Shaping a minibinder for a HEAT repeat protein

The binder covers a surface made of arginine-rich helices, a loop carrying an exposed tryptophan, and a neighbouring proline-rich patch. The target is a HEAT repeat domain-containing protein from Eggerthellaceae, possibly a single domain of it. The 92-residue binder meets it with four strands and their loops.

Target sequence: MEEITKSGVRALVEAGDERALLALFDEDPSRVRRYLTRLTRAADDACRARAVVCFRTLSRERSAHMPEFFLEIVRRSLWEMNEEGGNVAWSAPEVAGAVIAGSPVRYGGFFSYLFHAAVDEPSFQPSLLAAFELVSAADPSLTRPFEEQARALREAL

Starting binder: MPDAKKVVAEVLANLRKGKYKPVRASTKNNIYGIAVRKKGDKLLLVLSVLNEDDEINSYVLAEGSTIKELAKEVEKREGEIISFLEEEFGAD

Predicted starting complex, target first:
């Protein structure tokens, strides 16, 4: 059994190898979650965006089996937005959004909380817009109440 | 290794445009985020450092009552902030 490493997870994320990533996740879900989270905080925008999509894939493929694991990801992401020292968590909205988008029936109820937590926090606003797009693509009824605010925010950014 | 001068220049450019987009940097083992946070009626420019053990240390680099005043404070302290970032980036 090969040890799961930060560089190994990054390589799978950059390659888009979802099947291999799921296999590592099944082996050690907490470690894969930790390394994916670090990638969502990376300076490389392309790598960050791919890591966010990986959270959506994991939620879609595993949340029925592990609903509390992904619930905790959403709850932690919401909490990080309110924490004063959470600047490195600036992608927390899109991580939560990706989990919601992967399982909108299960987690869609959190979208309104996500929107309200991030909309007035300038540092989280770009990530909130990315989360909005992910959730809207999965279930437009979740984002419809916020469409005017999101449009105004997009134009201001 | 991140260029502290370029990082501060990007922060100033964002502040002058009234934009709150976080500025990011990385070293071998650390991830850095510089963003504006609201604290009561003040705006804080905060550096957060995420180390390889996922521990976060945060530092207030500047404060002001408006984004325009925050930009002026960052300009005033530019050399000091650059030196602080150079030390932080070089420590890794």
């Amino acid at each position: 059994m090969e040890e799961i490493t930060k560089s190994g997870v990054r390589a799978l994320v950059e390659a888009g190898d979802e099947r291999a990533l799921l296999a590592l996740f099944d082996e050690d879900p907490s470690r894969v979650r930790r390394y994916l989270t670090r990638l969502t905080r990376a300076a490389d925008d392309a790598c960050r965006a791919r890591a966010v999509v990986c959270f959506r894939t994991l939620s879609r493929e595993r949340s029925a089996h592990m609903p509390e694991f992904f619930l905790e990801i959403v709850r932690r992401s919401l909490w990080e937005m309110n924490e004063e020292g959470g600047n490195v968590a600036w992608s927390a909205p899109e991580v939560a959004g990706a989990v919601i988008a992967g399982s909108p029936v299960r987690y869609g109820g959190f979208f309104s909380y996500l929107f309200h937590a991030a909309v007035d926090e300038p540092s989280f606003q770009p990530s909130l817009l990315a989360a909005f797009e992910l959730v809207s693509a999965a279930d437009p009824s979740l984002t419809r109440p916020f469409e005017e605010q999101a449009r105004a925010l997009r134009e201001a950014l | 290794m991140p260029d502290a001068k370029k990082v501060v220049a990007e922060v100033l450019a964002n502040l002058r445009k009234g934009k709150y987009k976080p500025v990011r940097a990385s070293t071998k083992n650390n991830i850095y985020g510089i963003a504006v946070r609201k604290k009561g009626d003040k705006l804080l420019l905060v550096l957060s450092v995420l180390n390889e053990d996922d521990e976060i240390n945060s530092y207030v680099l500047a404060e002001g009552s408006t984004i325009k005043e925050l930009a002026k404070e960052v300009e005033k302290r530019e050399g000091e902030i650059i030196s602080f970032l150079e030390e932080e980036f070089g420590a890794d």

All structures and binding outcomes here come from computation, and none is measured. Each step applies one or more mutations to the baseline, the best design up to that point. Mutations always refer to the binder.

1. Problem: Binder R24, on the first strand, rests against target A43, R48 and W90. It forms a salt bridge with target D45 but lies near the like charge of R48. What does R24Y do? Solution: The variant is predicted to bind much more tightly and becomes the baseline. Y24 keeps A43, R48 and W90, adds target R41 and A42, and hydrogen-bonds to the target backbone at V88 and W90. A neutral ring probably suits these arginine-rich surroundings better than another positive charge.

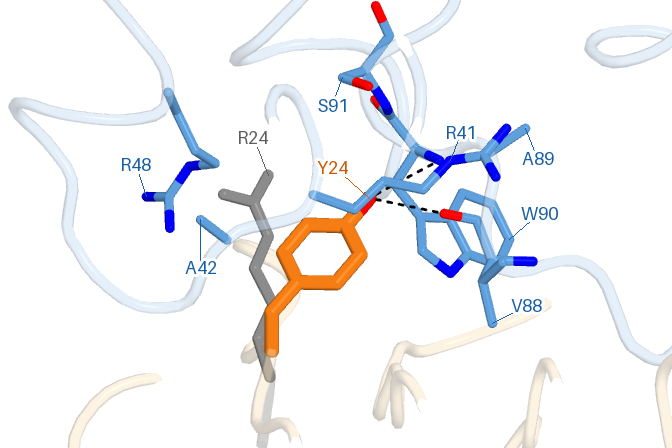
R24Y near target R41, R48 and W90, with the old side chain gray, the new one orange and target residues blue. Dashes in these pictures mark polar contacts in a single prediction; the description keeps to bonds found in a majority of the models.

2. Problem: On the second strand, binder N30 has no lasting target contact and A35 touches target W90. On the third, L50 meets target V88. How does N30R/A35K/L50F fare? Solution: It is a far poorer predicted binder, and the baseline stands. No reliable bound arrangement emerges. Added positive charge or bulk could be responsible, but the three mutations cannot be separated.

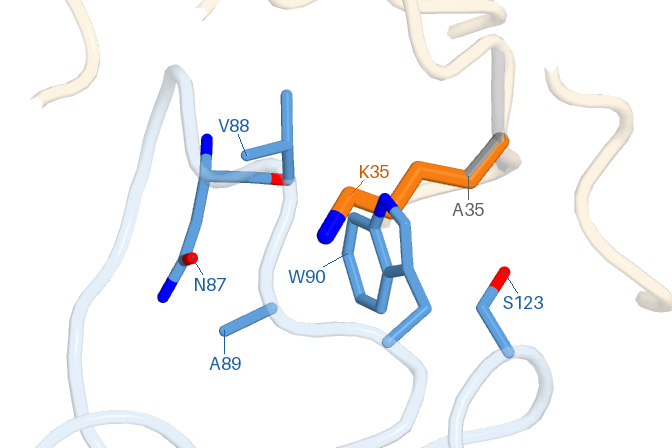
A35K near target V88, W90 and S123, with the variant laid onto the earlier design's pose.

3. Problem: Binder S48, on the third strand, lies against target N87 and hydrogen-bonds to its backbone. What follows from S48N? Solution: Predicted binding weakens, so serine stays. N48 bonds to the backbone of target V88 instead and touches V88 and W90, while binder K21 loses a salt bridge with target D45. The larger amide may shift how the sheet sits, though the contacts give no clear explanation.

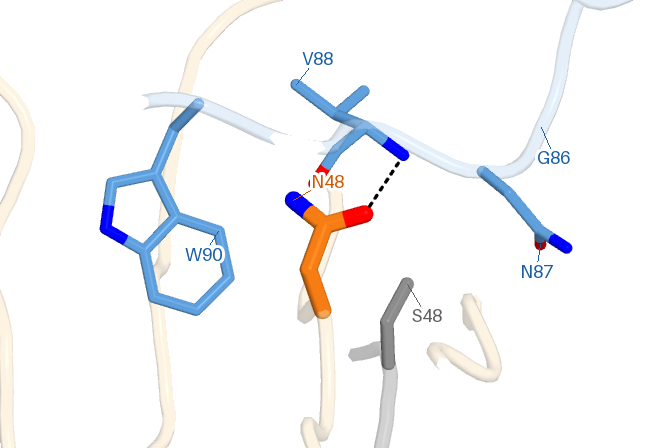
S48N beside target N87, V88 and W90.

4. Problem: Binder D54, on the fourth strand, forms salt bridges with target R34 and R38. What is the effect of D54E, which lengthens the side chain and keeps its charge? Solution: This design is predicted to bind much more weakly and is set aside. E54 finds no persistent partner. The extra methylene probably carries the carboxylate out of position, so charge alone is not enough.

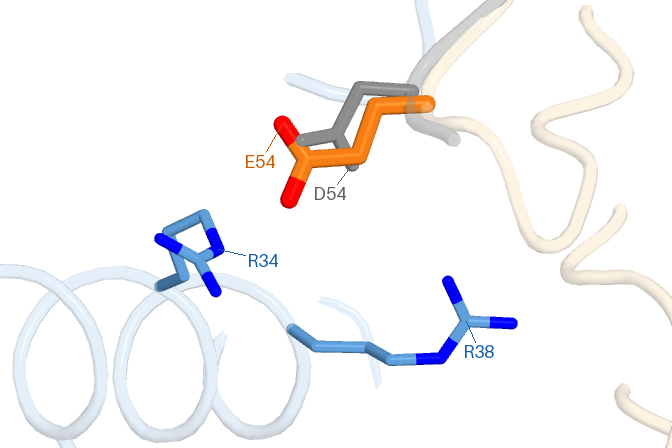
D54E with target R34 and R38.

5. Problem: Binder R37, on the second strand, hydrogen-bonds to the backbone of target E83 and leans on target W90. How does R37V compare? Solution: The result is a poorer predicted binder, and arginine is retained. V37 only grazes target E121. Valine is short and has no side-chain hydrogen-bond donor, which likely explains why it cannot replace those contacts.

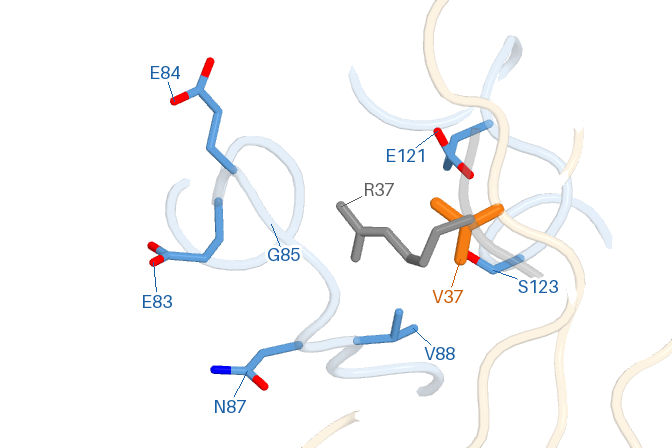
R37V near target E83, N87 and E121.

6. Problem: Binder I56, on the fourth strand, sits against G86 in the target's tryptophan-bearing loop. What happens with I56V? Solution: The variant is predicted to bind more weakly, leaving the baseline unchanged. V56, a methyl group smaller, just brushes target G86 and N87. Looser contact may contribute in this setting, but so small a difference explains little.

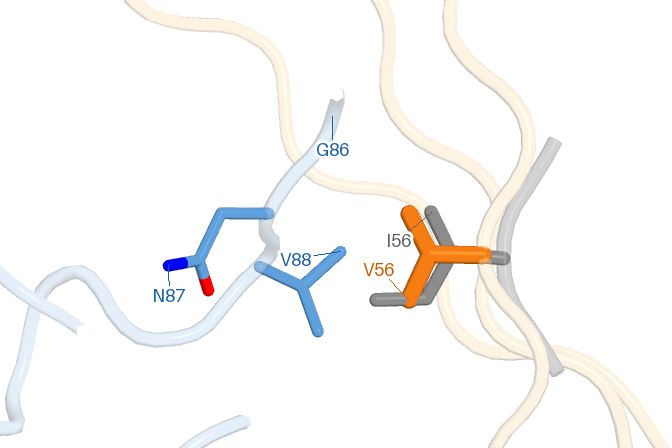
I56V beside target G86, N87 and V88.

7. Problem: Binder loop residue P22 touches target W90 and S123, S48 bonds to the backbone of target N87, and loop residue D53 skims target R34. What comes of P22K/S48K/D53N? Solution: Predicted binding is far weaker, and the set is dropped. The model cannot place the binder with confidence. All three mutations make the binder more positive, which plausibly disagrees with an arginine-rich surface, though none can be singled out.

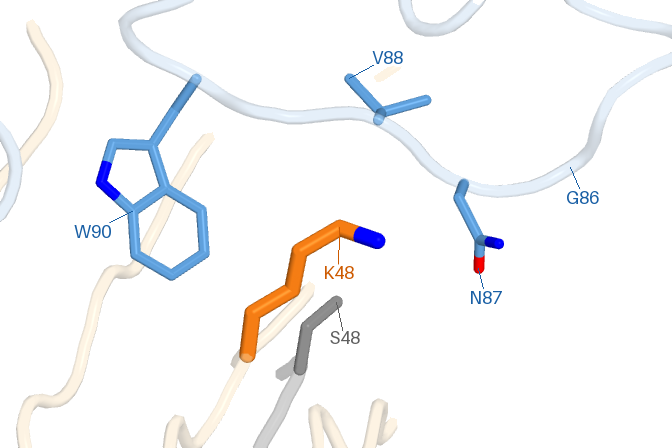
S48K near target N87, V88 and W90.

8. Problem: Binder loop residue Y20 rests on target P122 and makes a backbone hydrogen bond to target S123. Binder P22 meets target W90 and S123, and L50 meets target V88. How does Y20R/P22A/L50K perform? Solution: It is a much poorer predicted binder and is discarded. No dependable complex is modelled. Exchanging ring and hydrocarbon contacts for positive charges may be the cause, as may loosening the loop by removing proline.

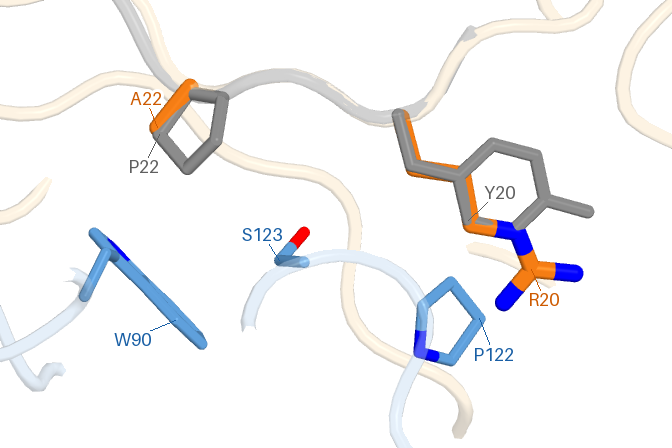
Y20R/P22A near target W90, P122 and S123, with the variant laid onto the earlier design's pose.

9. Problem: Binder V7 and E88, in the first and second helices, have no regular target contact. G33, on the second strand, hardly reaches target V88. What does V7I/G33Y/E88I do? Solution: The design is predicted to bind far more tightly, and all three mutations enter the baseline. Y33 lies against target V88, W90 and S123 and hydrogen-bonds to the S123 backbone. Elsewhere, binder Y24 gains a hydrogen bond to target R48. Neither isoleucine engages the target, so filling the space beside glycine is the likeliest explanation, although the helix mutations could act through the fold.

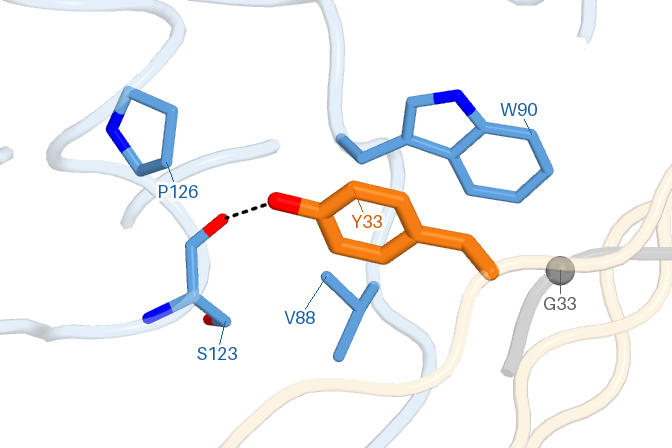
G33Y among target V88, W90, S123 and P126.

10. Problem: Binder I31, on the second strand, contacts target R38, R41, A42 and W90. Y33 has the contacts just described, and fourth-strand S58 hydrogen-bonds with target N87 and V88. What is the outcome of I31M/Y33W/S58A? Solution: Much weaker binding is predicted, so none is kept. M31 loses target W90, W33 keeps its neighbours but lacks the bond to target S123, and A58 merely touches target G86. The missing hydroxyls and altered fit could each contribute.

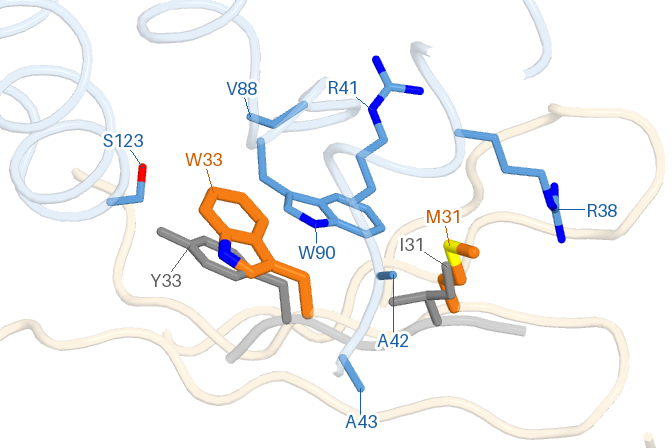
I31M/Y33W with target R38, R41, W90 and S123.

11. Problem: Binder Y24 touches target A43 and hydrogen-bonds to target R48. Binder S48 now meets target W90, and D54 pairs with target K6, R34 and R38. How does Y24N/S48I/D54L fare? Solution: This is a far poorer predicted binder, and the baseline holds. Its position on the target is uncertain. Losing both the ring and the salt bridges is a plausible reason, consistent with steps 1 and 4.

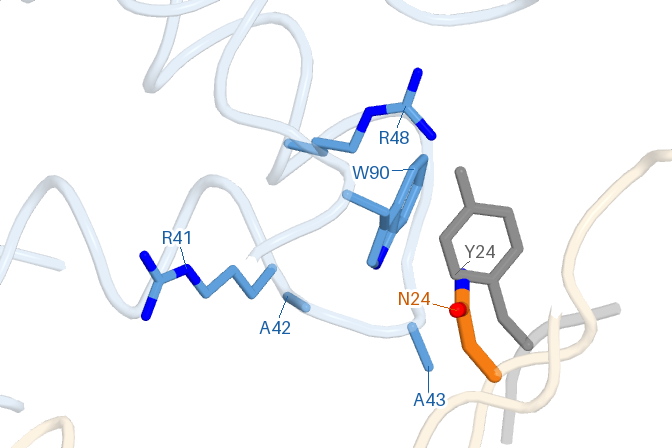
Y24N near target A43, R48 and W90.

12. Problem: Binder Y33 spans target V88, W90 and S123 and bonds to the S123 backbone. What does Y33L do by itself? Solution: The variant is predicted to bind much more weakly, and tyrosine remains. Of those partners, L33 keeps only W90. This isolated change suggests that hydrophobicity is insufficient here, and that the site favors tyrosine's reach and hydroxyl.

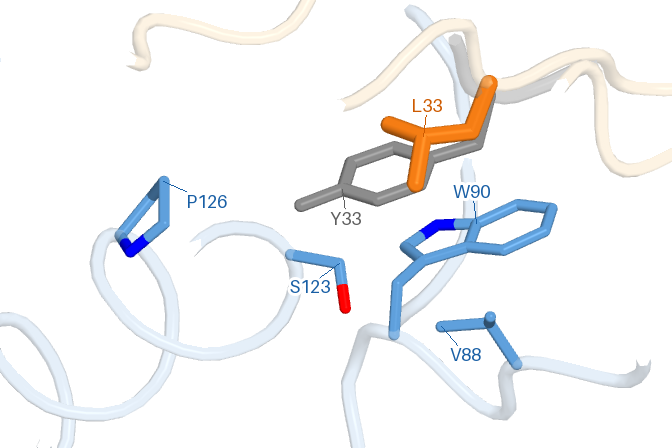
Y33L among target V88, W90, S123 and P126.

13. Problem: Binder loop residue K19 hydrogen-bonds to the backbone of target E155, Y24 engages target A43 and R48, and A35 touches target S123. What results from K19L/Y24Q/A35V? Solution: Predicted binding falls sharply, and the mutations are not adopted. L19 only brushes target A156, Q24 retains just A43, and V35 still meets S123. Binder Y33 also loses its bond to S123. These losses probably add up, but their shares are unknown.

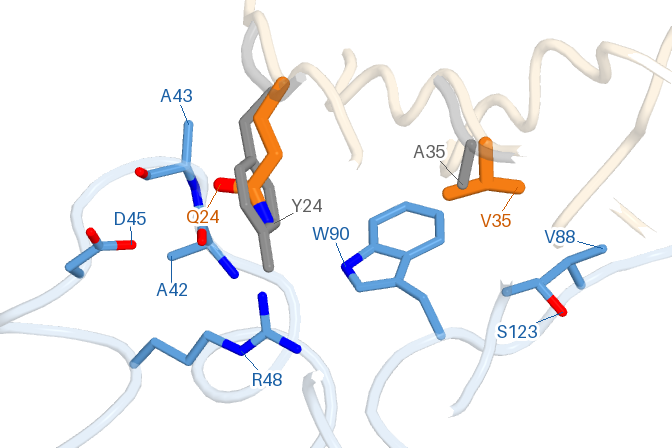
Y24Q/A35V near target A43, R48, W90 and S123.

14. Problem: Binder I56 now nestles against target R41, V88 and A89, with a backbone hydrogen bond to target N87. How does I56W compare? Solution: It makes a much poorer predicted binder, so isoleucine stays. W56 keeps these neighbours and reaches target W90, but binder L50 loses target R38 and W90, and Y24 loses its bond to target R48. The bulky ring seems to gain contacts at the expense of nearby residues.

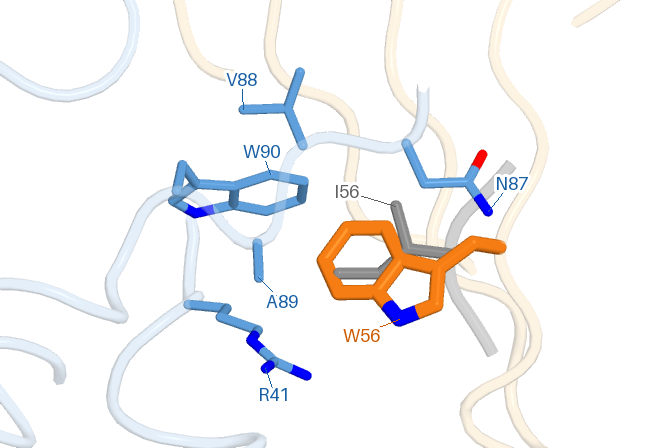
I56W against target R41, V88, A89 and W90.

15. Problem: Binder Y20 lies on target P122, third-strand V46 scarcely meets target V88, and I56 sits as in step 14. What does Y20H/V46D/I56A bring? Solution: Predicted binding is about the same, and the baseline is kept. H20 retains P122, touches target A156 and L157, and hydrogen-bonds to target Q125 and the A156 backbone. D46 grazes target N87, while A56 holds only V88. Gains at position 20 may offset losses at 56, but neither is tested alone here.

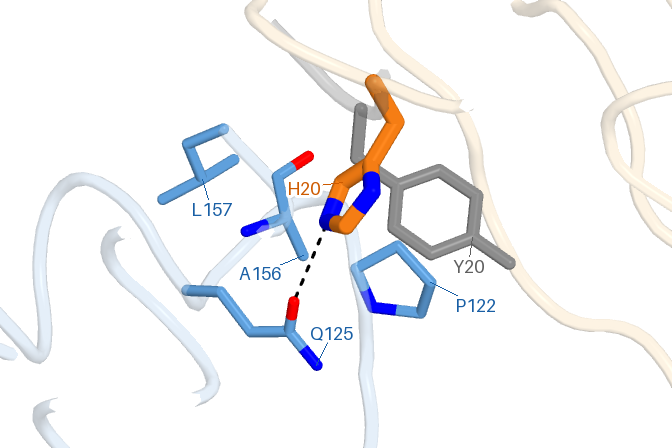
Y20H with target P122, Q125, A156 and L157.

16. Problem: Binder I31 sits among target R38, R41, A42 and W90. What is the effect of I31D? Solution: The design is predicted to bind far more weakly and goes no further. No trustworthy binding mode is found. Despite the nearby arginines, this position probably needs nonpolar contact with their hydrocarbon stems and the tryptophan, and burying a carboxylate is costly.

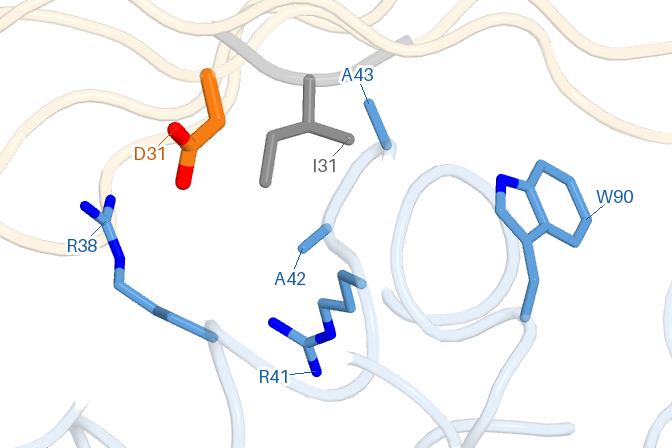
I31D among target R38, R41, A42 and W90.

17. Problem: Binder D53, in the loop before the fourth strand, has no consistent target partner in this baseline. What does D53L do? Solution: It is neither a better nor a poorer predicted binder to any clear degree, and is not carried forward. L53 lightly touches target R34. Unlike its neighbour D54, this position appears to contribute little.

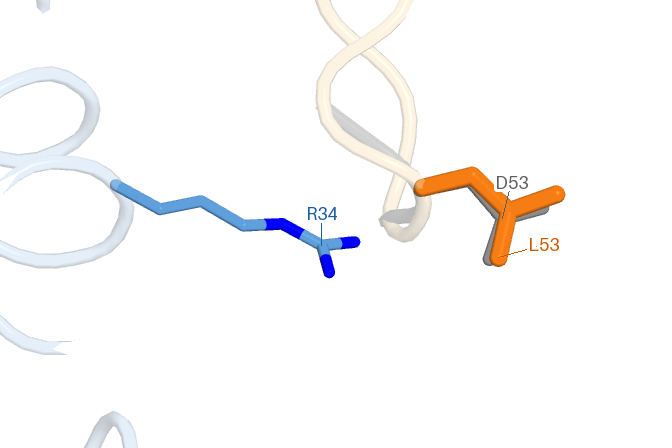
D53L beside target R34.

18. Problem: Binder I31 contacts target R38, R41, A42 and W90, loop residue E52 makes a backbone hydrogen bond to target K6, and fourth-strand N57 skims target N87. How does I31V/E52M/N57Q perform? Solution: Predicted binding is essentially unchanged, so the baseline stays. V31 gives up the arginines but touches target A42, A43 and W90. M52 keeps the backbone bond, and Q57 remains marginal. Valine likely preserves enough nonpolar contact, and a backbone bond need not depend on the side chain.

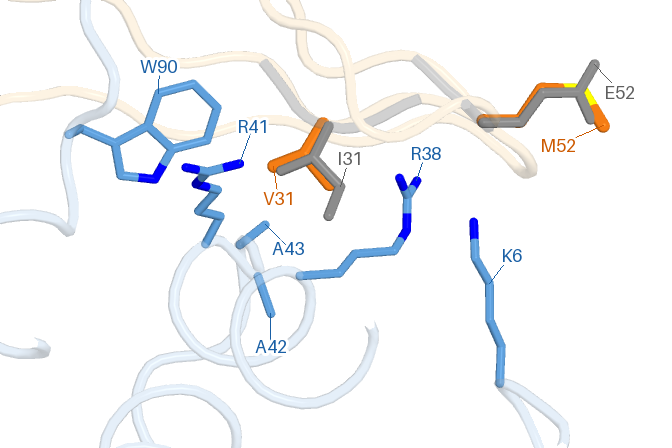
I31V/E52M with target K6, R38, A42 and W90.

The best design overall comes from step 9 and carries V7I/R24Y/G33Y/E88I. It is a far better predicted binder than the starting design, with a confidently modelled interface.

Final binder: MPDAKKIVAEVLANLRKGKYKPVYASTKNNIYYIAVRKKGDKLLLVLSVLNEDDEINSYVLAEGSTIKELAKEVEKREGEIISFLEEIFGAD

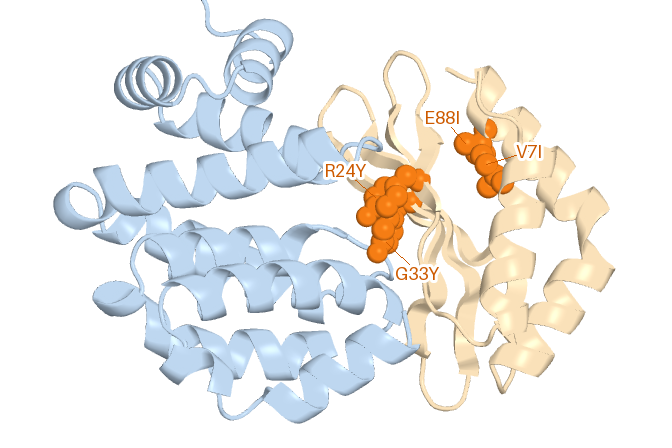
The whole final complex, with the target pale blue, the binder pale orange and side chains that differ from the start as orange spheres.

For this target, the predictions favor tyrosines at binder positions 24 and 33. The first lies against target A43 and R48, while the second spans target V88, W90 and S123, and both add hydrogen bonds. They also favor a branched nonpolar residue at binder position 31, next to target W90, and aspartate at 54, facing target K6, R34 and R38. Serine at binder position 48, arginine at 37 and isoleucine at 56 each outperform the single replacements tried, although alanine at 56 is tolerated in one combination. Binder positions 52, 53 and 57 appear more permissive.

The predictions argue against aspartate at binder position 31, glutamate at 54, leucine at 33 and tryptophan at 56. Added positive charge also looks unfavorable, though that evidence comes mainly from combined mutations.